The target is a HigA2-like helix-turn-helix domain-containing protein from Vibrio. Its binding site spans helices, their adjoining loops and a long loop near the C-terminus.

Target sequence: MENVKEAKDIRQDNQDIKYIIMDKIIHIKKINRYNQDLIGQMLSVSQPRVSDLLAKKTDKFSIDILLDYLRVFGWSLNLSMSKTGKLQVKLDKISPNFTGITYSHK

Starting antibody Fv: VH: EVQLVQSGAEVKKPGSSVKVSCKASGGSFRYHIFSWVRQAPGQGLEWMGVILTLGGNTNYAQKFQGRVTITADESTSTAYMELSSLRSEDTAVYYCARQYPPSGGLFSWGQGTLVTVSS VL: NFMLTQPHSVSESPGKTVTISCTRSSGSIGDSFVQWYQQRPGSAPTTVIYENNKRPSGVPDRFSGSIDSSSNSASLTISGLKTEDEADYYCQSFDFGTFSIVFGGGTKLTVL

Structure prediction before any mutation:
């Protein structure tokens, strides 16, 4: 679920973004029945790294690297502002006809 | 769109090696996943292997394990497939294609590279 | 490890509808997505169906894909058949156990 949260604290917003991405990766793993070894192969990372990711250890990952991982699975993160100025975070599936740019593929 | 341009046709002797290049333009090369597929004359498509450019992981079809090497060079936006110990049965058109997502299909096929192995 | 079986050839007249089958030998057809490729003579393949039933931009809606779990197969259906549809067609799926792509044997479509 892609929840929208009002930005109150830049550090807290960063944590929320990380959790949203990590939750999506966990969801992708579940619906495709991937095991951890396969995730490691898909992301080109070690098994301890996969374990940290699936345990949602946000302090061990930057937003940049999590966005890389999301792109490997064919998803992008879009940020927008509501009419009231609240930060909105949305995940969108990337069309195979796009250039594959993470946030600007048009 | 992502476009893939492959190196030109090659004629090789049995026992030698061939290295085919696949230059990508468009999109972010860092996230590309390249599969290599070959097609012998009058035959169907045969998957050879894949590289996930982020991190450089590869996986090869069992038939080619030990003879095929797939690499990618981000600085030149080029993927490579090298097949060694060539035999006449390796005569085929070799394609690169962008795979999307990792468990998905092939898009943005290269034009193909004919490799002829003859004595 | 599984195989995908297609008829060797099919033929039909312009304006009619043709269906090309793709039967999975083991496991369920629904375990992974099915793609379909069109290949005209002398050309690289192009994708006409992805994720079972979706069309890439530019592929006409007379191309459709479907899955049938009871026959463990996928189908490519081309309605309003045109002479330009004459080509080889390949189905493709993914084997999660070996992390590899599996192609069907291909079907030659003749439009007479």
């Amino acid at each position: 679920m892609e929840n929208v949260k009002e930005a109150k604290d830049i550090r807290q917003d960063n944590q929320d973004i990380k959790y949203i991405i990590m939750d999506k990766i966990i969801h992708i793993k579940k619906i495709n029945r991937y095991n951890q070894d396969l995730i490691g192969q898909m992301l080109s990372v070690s098994q301890p790294r996969v374990s940290d990711l699936l345990a949602k250890k946000t302090d061990k990952f930057s937003i940049d690297i999590l966005l890389d991982y999301l792109r490997v699975f064919g998803w992008s993160l879009n940020l927008s502002m509501s009419k009231t100025g609240k930060l909105q975070v949305k995940l969108d599936k990337i069309s195979p006809n796009f250039t594959g740019i993470t946030y600007s593929h048009k | 769109e992502v476009q893939l341009v492959q190196s030109g046709a090659e004629v090789k002797k049995p026992g030698s090696s061939v290295k085919v290049s696949c230059k990508a333009s468009g999109g972010s090369f860092r996230y590309h996943i390249f599969s290599w597929v070959r097609q012998a004359p009058g035959q169907g498509l045969e998957w050879m292997g894949v590289i996930l450019t982020l991190g450089g992981n590869t996986n090869y079809a069992q038939k080619f394990q030990g003879r095929v090497t797939i690499t990618a060079d981000e600085s030149t936006s080029t993927a490579y497939m090298e097949l060694s110990s060539l035999r006449s049965e390796d005569t085929a058109v070799y394609y690169c294609a962008r795979q999307y997502p990792p468990s998905g299909g092939l898009f943005s096929w290269g034009q193909g590279t004919l490799v002829t192995v003859s004595s | 490890n599984f195989m995908l079986t297609q008829p060797h050839s099919v033929s039909e007249s312009p304006g009619k509808t043709v269906t090309i089958s793709c039967t999975r030998s083991s496991g369920s057809i629904g375990d992974s997505f099915v793609q379909w490729y069109q290949q005209r003579p002398g050309s690289a393949p192009t994708t006409v169906i992805y994720e079972n039933n979706k069309r890439p931009s530019g592929v006409p809606d007379r191309f459709s894909g479907s899955i049938d779990s009871s026959s463990n197969s996928a189908s490519l259906t081309i309605s309003g058949l045109k002479t330009e549809d004459e080509a080889d067609y390949y189905c493709q799926s993914f084997d999660f156990g070996t992390f590899s792509i599996v192609f069907g044997g291909g079907t030659k479509l003749t439009v007479l």

Binder residues are marked VH or VL and numbered sequentially along each chain; unmarked residues belong to the target. All structures and binding outcomes here are computed rather than measured. Each round modifies the working design, the best one so far.

Round 1 makes VH S108R + VL F99L, and the variant is predicted to perform better against the target than the starting design. VH Ser108 has no steady contact, whereas VH Arg108 hydrogen-bonds to and rests against Thr99. VL Leu99 keeps the phenylalanine's contacts with Leu38 and Gln41 and trades Met42 for Asp37. The pose also shifts, and neither change can be credited alone. Both carry forward.

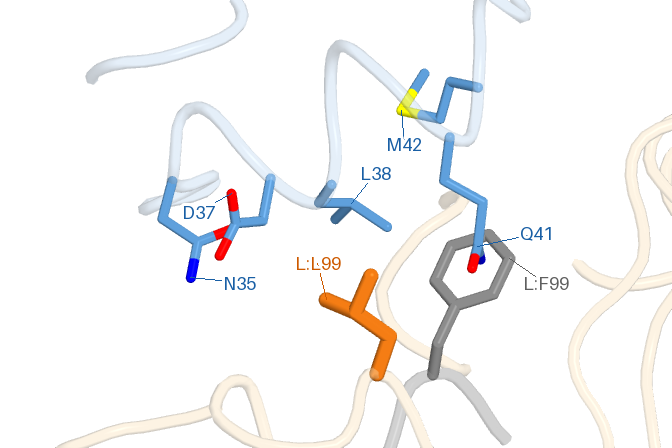
VL F99L beside Asp37, Leu38, Gln41 and Met42, with the old side chain gray, the new one orange and target residues blue. Only one of the repeated predictions is pictured each time, with dashes for its possible hydrogen bonds; the text follows the consensus of the predictions, so the two can differ.

Round 2 puts VL G30E + VL L99D on the binder: predicted binding is far down against the working design. The VL Gly30 backbone bonds to Arg33, and VL Leu99 lies against Asp37, Leu38 and Gln41. The variant cannot be placed reliably, but a carboxylate beside acidic Asp37 and nonpolar Leu38 is a plausible liability.

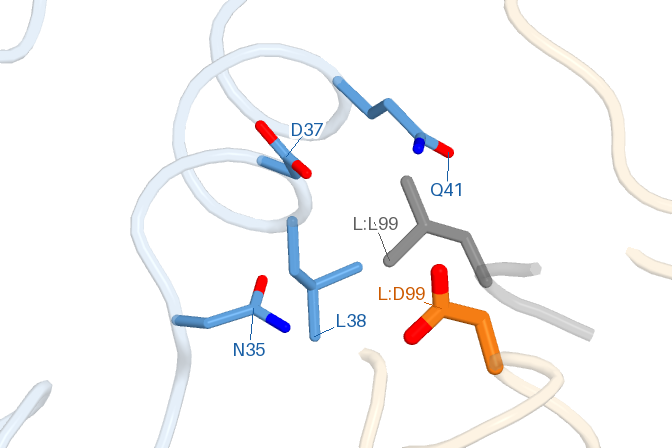
VL L99D with Asn35, Asp37, Leu38 and Gln41.

Where VL P56Q + VL S57H is made, in round 3, modelled affinity falls sharply. The original residues only graze the C-terminal loop, both at Gly100 and the serine also at Thr102. No dependable complex emerges, and such light contacts do not explain the loss.

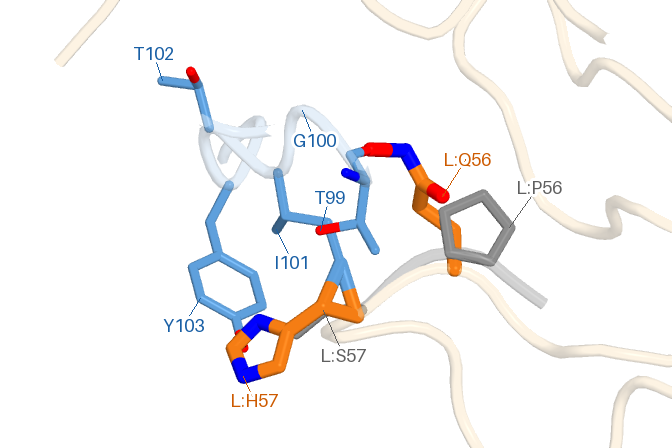
VL P56Q + VL S57H beside the loop from Thr99 to Tyr103.

Round 4's VH Y31F variant is dropped, as it is predicted to bind far worse. VH Tyr31 hydrogen-bonds to Asp68 and sits against Asp68, Arg71 and Val72. Phenylalanine lacks only the hydroxyl yet leaves the binding mode uncertain, which suggests that the bond to Asp68 is an anchor.

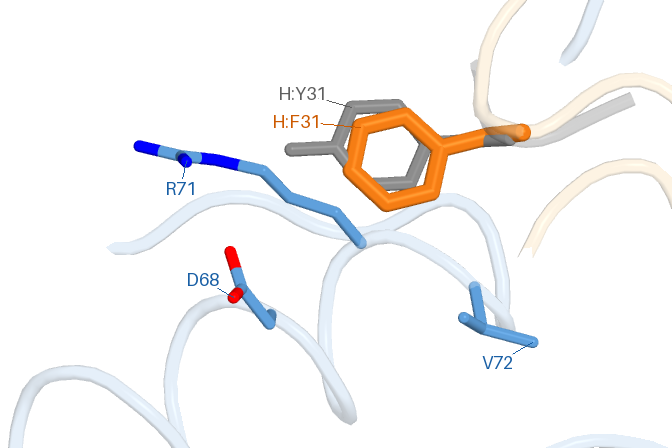
VH Y31F with Asp68, Arg71 and Val72.

In round 5, the VH F107Y variant performs worse than the working design in the model. VH Phe107 presses against Ile101, which the tyrosine hardly reaches, and VL Leu99 loses Asp37. The added hydroxyl may keep the ring from seating as before.

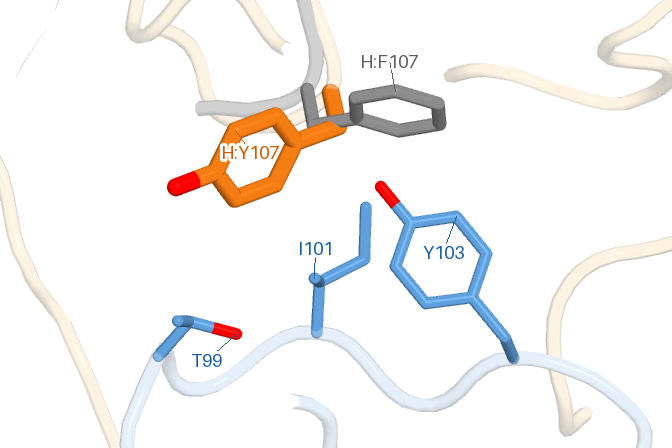
VH F107Y with Thr99, Ile101 and Tyr103.

Round 6 brings VH G55N + VL S57N: computed binding is far down. VH Gly55 skims Ser44, while VL Ser57 skims Gly100 and Thr102. The variant has no trustworthy pose to explain the result. The CDR-H2 loop may need glycine's backbone freedom, though either change could be responsible.

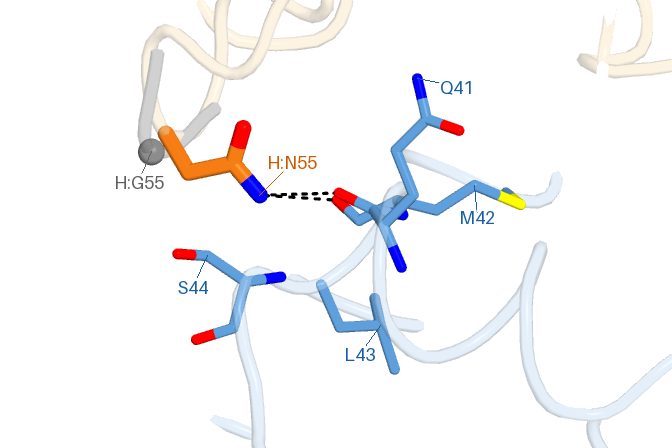
VH G55N beside Gln41, Met42, Leu43 and Ser44.

With VL F33Y in round 7, predicted affinity drops steeply. VL Phe33 lies against Asn32 and Arg33, and the tyrosine version finds no convincing placement. There may be no room for a hydroxyl at the ring's tip, despite the polar neighbours.

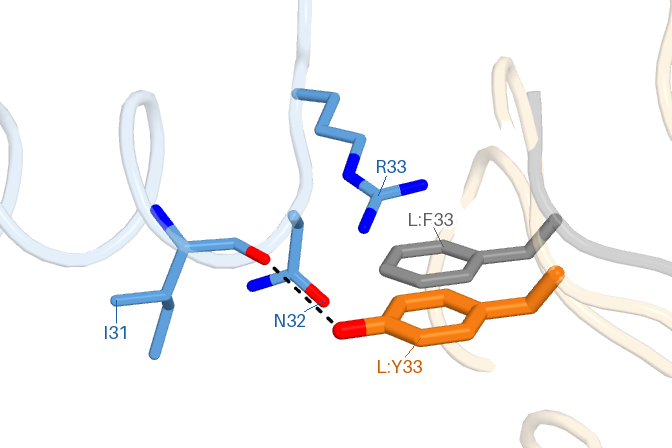
VL F33Y with Ile31, Asn32 and Arg33.

Round 8's VH L52Y variant is a keeper, predicted to bind far better. VH Leu52 covers Gln41 and Met42, and the tyrosine extends that coverage to Leu38, so the broader ring probably fits this helix face more fully. Elsewhere, VL Pro60 and VL Phe63 gain contact with Tyr103.

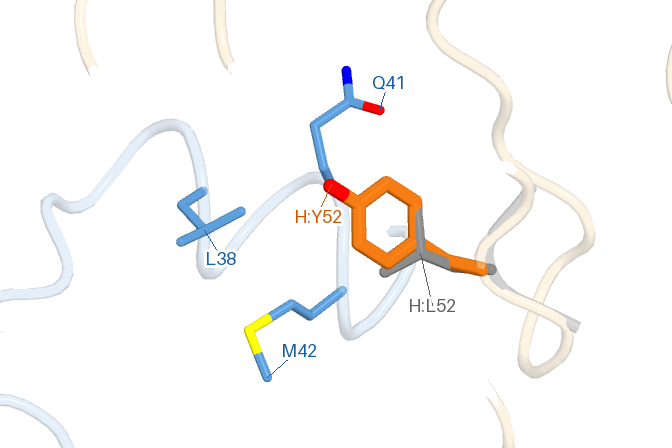
VH L52Y with Leu38, Gln41 and Met42.

In round 9, the VH R108L + VL P56F variant is expected to perform on par with the working design. VH Leu108 gives up the hydrogen bond to Thr99 and only brushes Ile101, while VL Phe56 meets Phe98 as the proline does. The pose shifts, parting VL Thr46 from Ile101, and VL Thr47 and VL Tyr50 from Phe98. The contacts do not show what offsets these losses, and the pair is not kept.

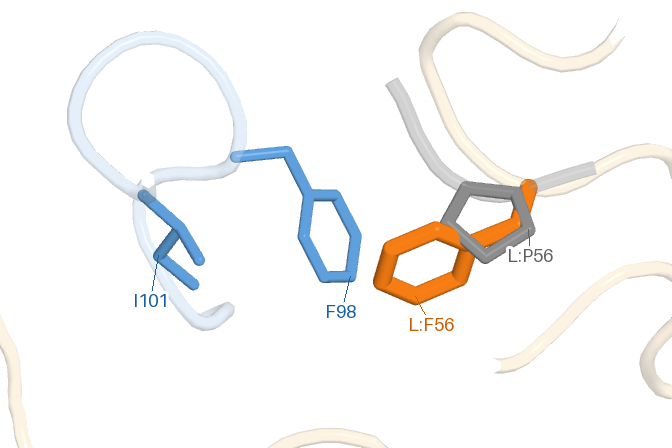
VL P56F with Phe98 and Ile101.

Round 10 puts VH Y31D on the binder: modelled binding is far down. Aspartate still contacts Arg71 and Val72 and adds a salt bridge to Arg71, but it loses Asp68, which it probably repels. Some VL packing against Phe98 and Ile101 also goes. Together with round 4, this points to a need for tyrosine's hydrogen bond to Asp68.

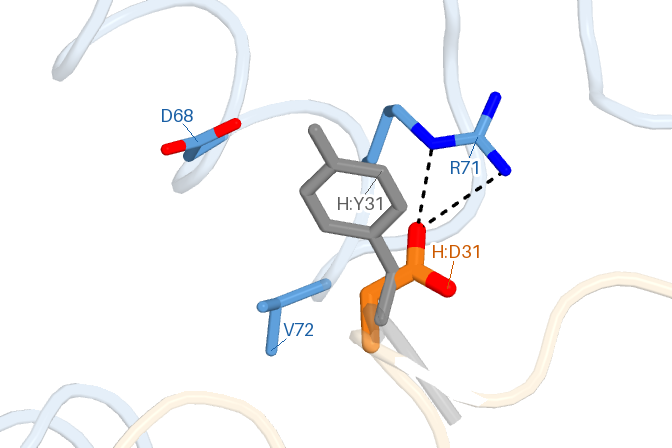
VH Y31D with Asp68, Arg71 and Val72.

Where VH F107D + VH R108S is made, in round 11, predicted affinity climbs. By now VH Phe107 rests on Pro96 and Phe98. Aspartate keeps those contacts, hydrogen-bonds to the Asn97 backbone and pairs backbone to backbone with Thr99. The restored VH Ser108 replaces arginine's bond to Thr99 with bonds to Asn97's side chain and backbone. Further bonds link VH Val2 to Asn97, VH Tyr100 to Ile94 and VL Arg40 to Thr102. Short polar side chains seem to suit this loop's available backbone, and both changes carry forward.

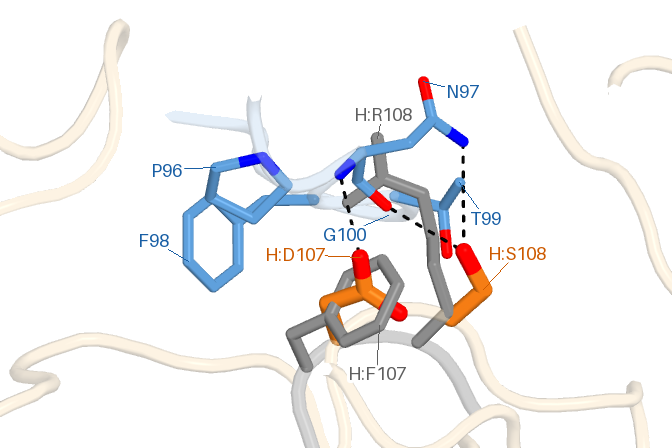
VH F107D + VH R108S beside the loop from Pro96 to Gly100.

Round 12's VH R98G + VH P101G variant is set aside, with weaker binding predicted. VH Arg98 lightly touches Ser95 through Asn97, and VH Pro101 grazes Tyr34; neither glycine holds a contact. VH Tyr100 bonds to Lys93 instead of Ile94, VH Ser28 loses Arg71, and VH Ser108 loses the Asn97 backbone. The glycines may make CDR-H3 too flexible.

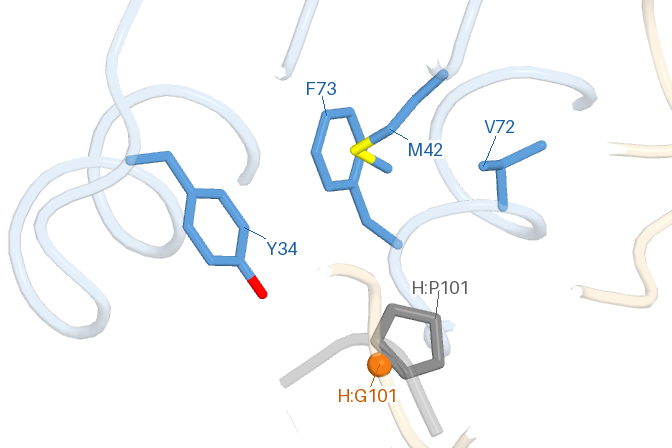
VH P101G with Tyr34, Met42, Val72 and Phe73.

In round 13, the VH D107F variant is computed to perform worse than the working design. Phenylalanine retains Pro96 and Phe98 but lacks the backbone bonds to Asn97 and Thr99. VH Val2 and VH Ser108 also lose bonds to Asn97, as does VL Gln38 to Tyr103. Because VH Ser108 stays, this isolates aspartate's advantage in that setting.

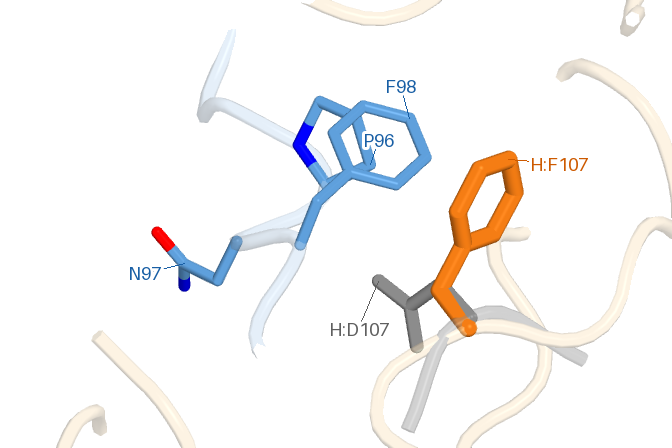
VH D107F with Pro96, Asn97 and Phe98.

Round 14 brings VH S28D + VL D31G: predicted binding is flat. VH Asp28 turns serine's hydrogen bond with Arg71 into a salt bridge, while VL Gly31 forfeits a salt bridge with Arg33. The VH Pro102 backbone also gains a bond to Tyr34. Gains and losses may cancel, and the working design stays as it is.

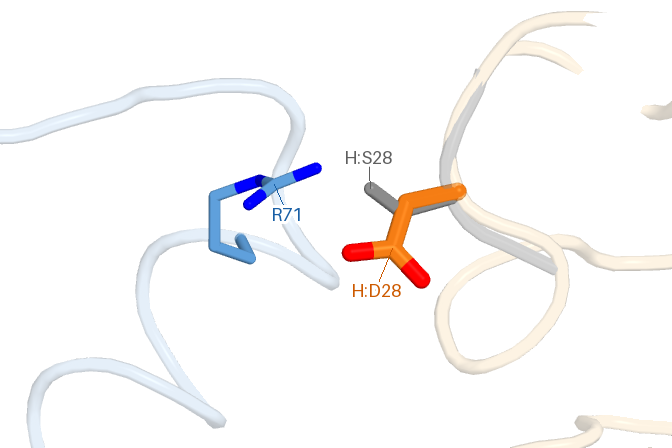
VH S28D beside Arg71.

With VL Y50A in round 15, expected affinity falls a long way. This framework tyrosine lies against Phe98, whereas alanine makes no lasting contact. The pose shifts: VH Tyr31 gains Val72 and VH Tyr52 gains Leu38, but VH contacts with Ile94, Pro96 and Asn97 are lost. The ring probably helps hold the C-terminal loop in place.

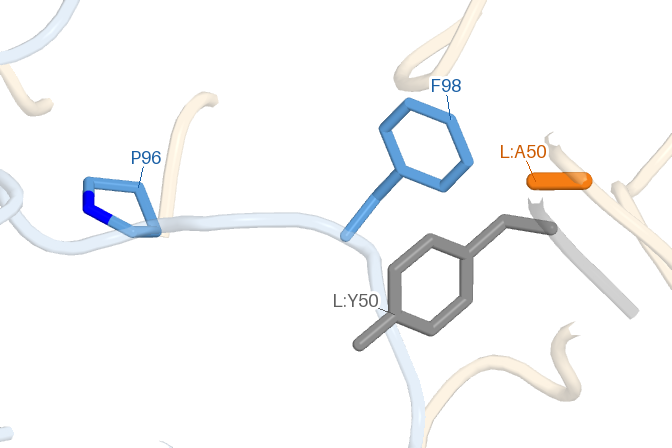
VL Y50A with Pro96 and Phe98.

Round 16's VH R98F + VH P101V variant is dropped, binding worse in the model. VH Phe98 loses arginine's faint contacts with Ser95 through Asn97, and VH Val101 only brushes Tyr34 and Phe73. VH Glu1 picks up Asn97, but bonds from VH Ser108 to Asn97 and VL Arg40 to Thr102 disappear. As in round 12, the original pair may act by shaping CDR-H3.

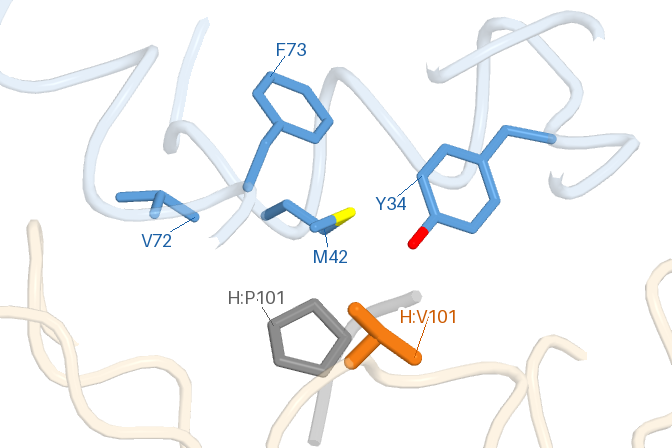
VH P101V with Tyr34, Met42, Val72 and Phe73.

The best design overall comes from round 11 and differs from the start by VH L52Y + VH F107D + VL F99L. It is predicted to bind far better than the start, with a confidently modelled interface.

Final sequence: VH: EVQLVQSGAEVKKPGSSVKVSCKASGGSFRYHIFSWVRQAPGQGLEWMGVIYTLGGNTNYAQKFQGRVTITADESTSTAYMELSSLRSEDTAVYYCARQYPPSGGLDSWGQGTLVTVSS VL: NFMLTQPHSVSESPGKTVTISCTRSSGSIGDSFVQWYQQRPGSAPTTVIYENNKRPSGVPDRFSGSIDSSSNSASLTISGLKTEDEADYYCQSFDFGTLSIVFGGGTKLTVL

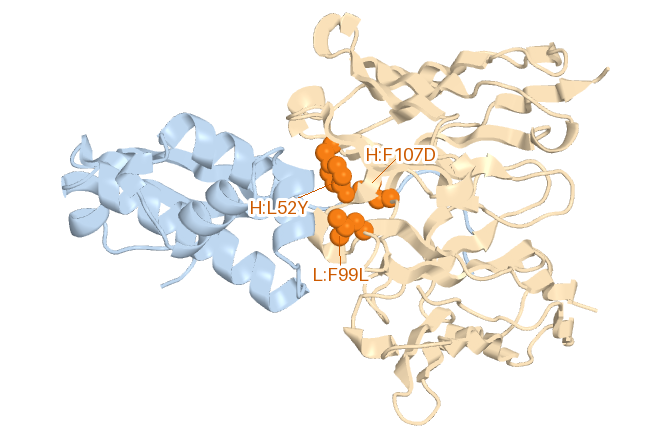
The whole final complex, target pale blue and binder pale orange, with the side chains of VH L52Y + VH F107D + VL F99L as orange spheres.

On the target's helices, the predictions favor tyrosine at VH 31 to bond with Asp68, alongside the salt bridge from VH Arg30, and tyrosine at VH 52 over Gln41 and Met42. Nonpolar VL Phe94, VL Phe96 and VL Leu99 cover Leu38, and phenylalanine is preferred to tyrosine at VL 33. Along the C-terminal loop, they favor aspartate at VH 107 beside serine at VH 108 for hydrogen bonding around Asn97. The VL framework supplies a ring at VL 50 against Phe98 and a surface for Tyr103.

They argue against losing the VH 31 hydroxyl, placing an aromatic ring at VH 107 or trimming VL 50. On the weaker evidence of paired changes, they also disfavor acids at VL 30 and VL 99, and replacing VH Gly55, VL Ser57, VH Arg98 or VH Pro101, even though those residues make little direct contact.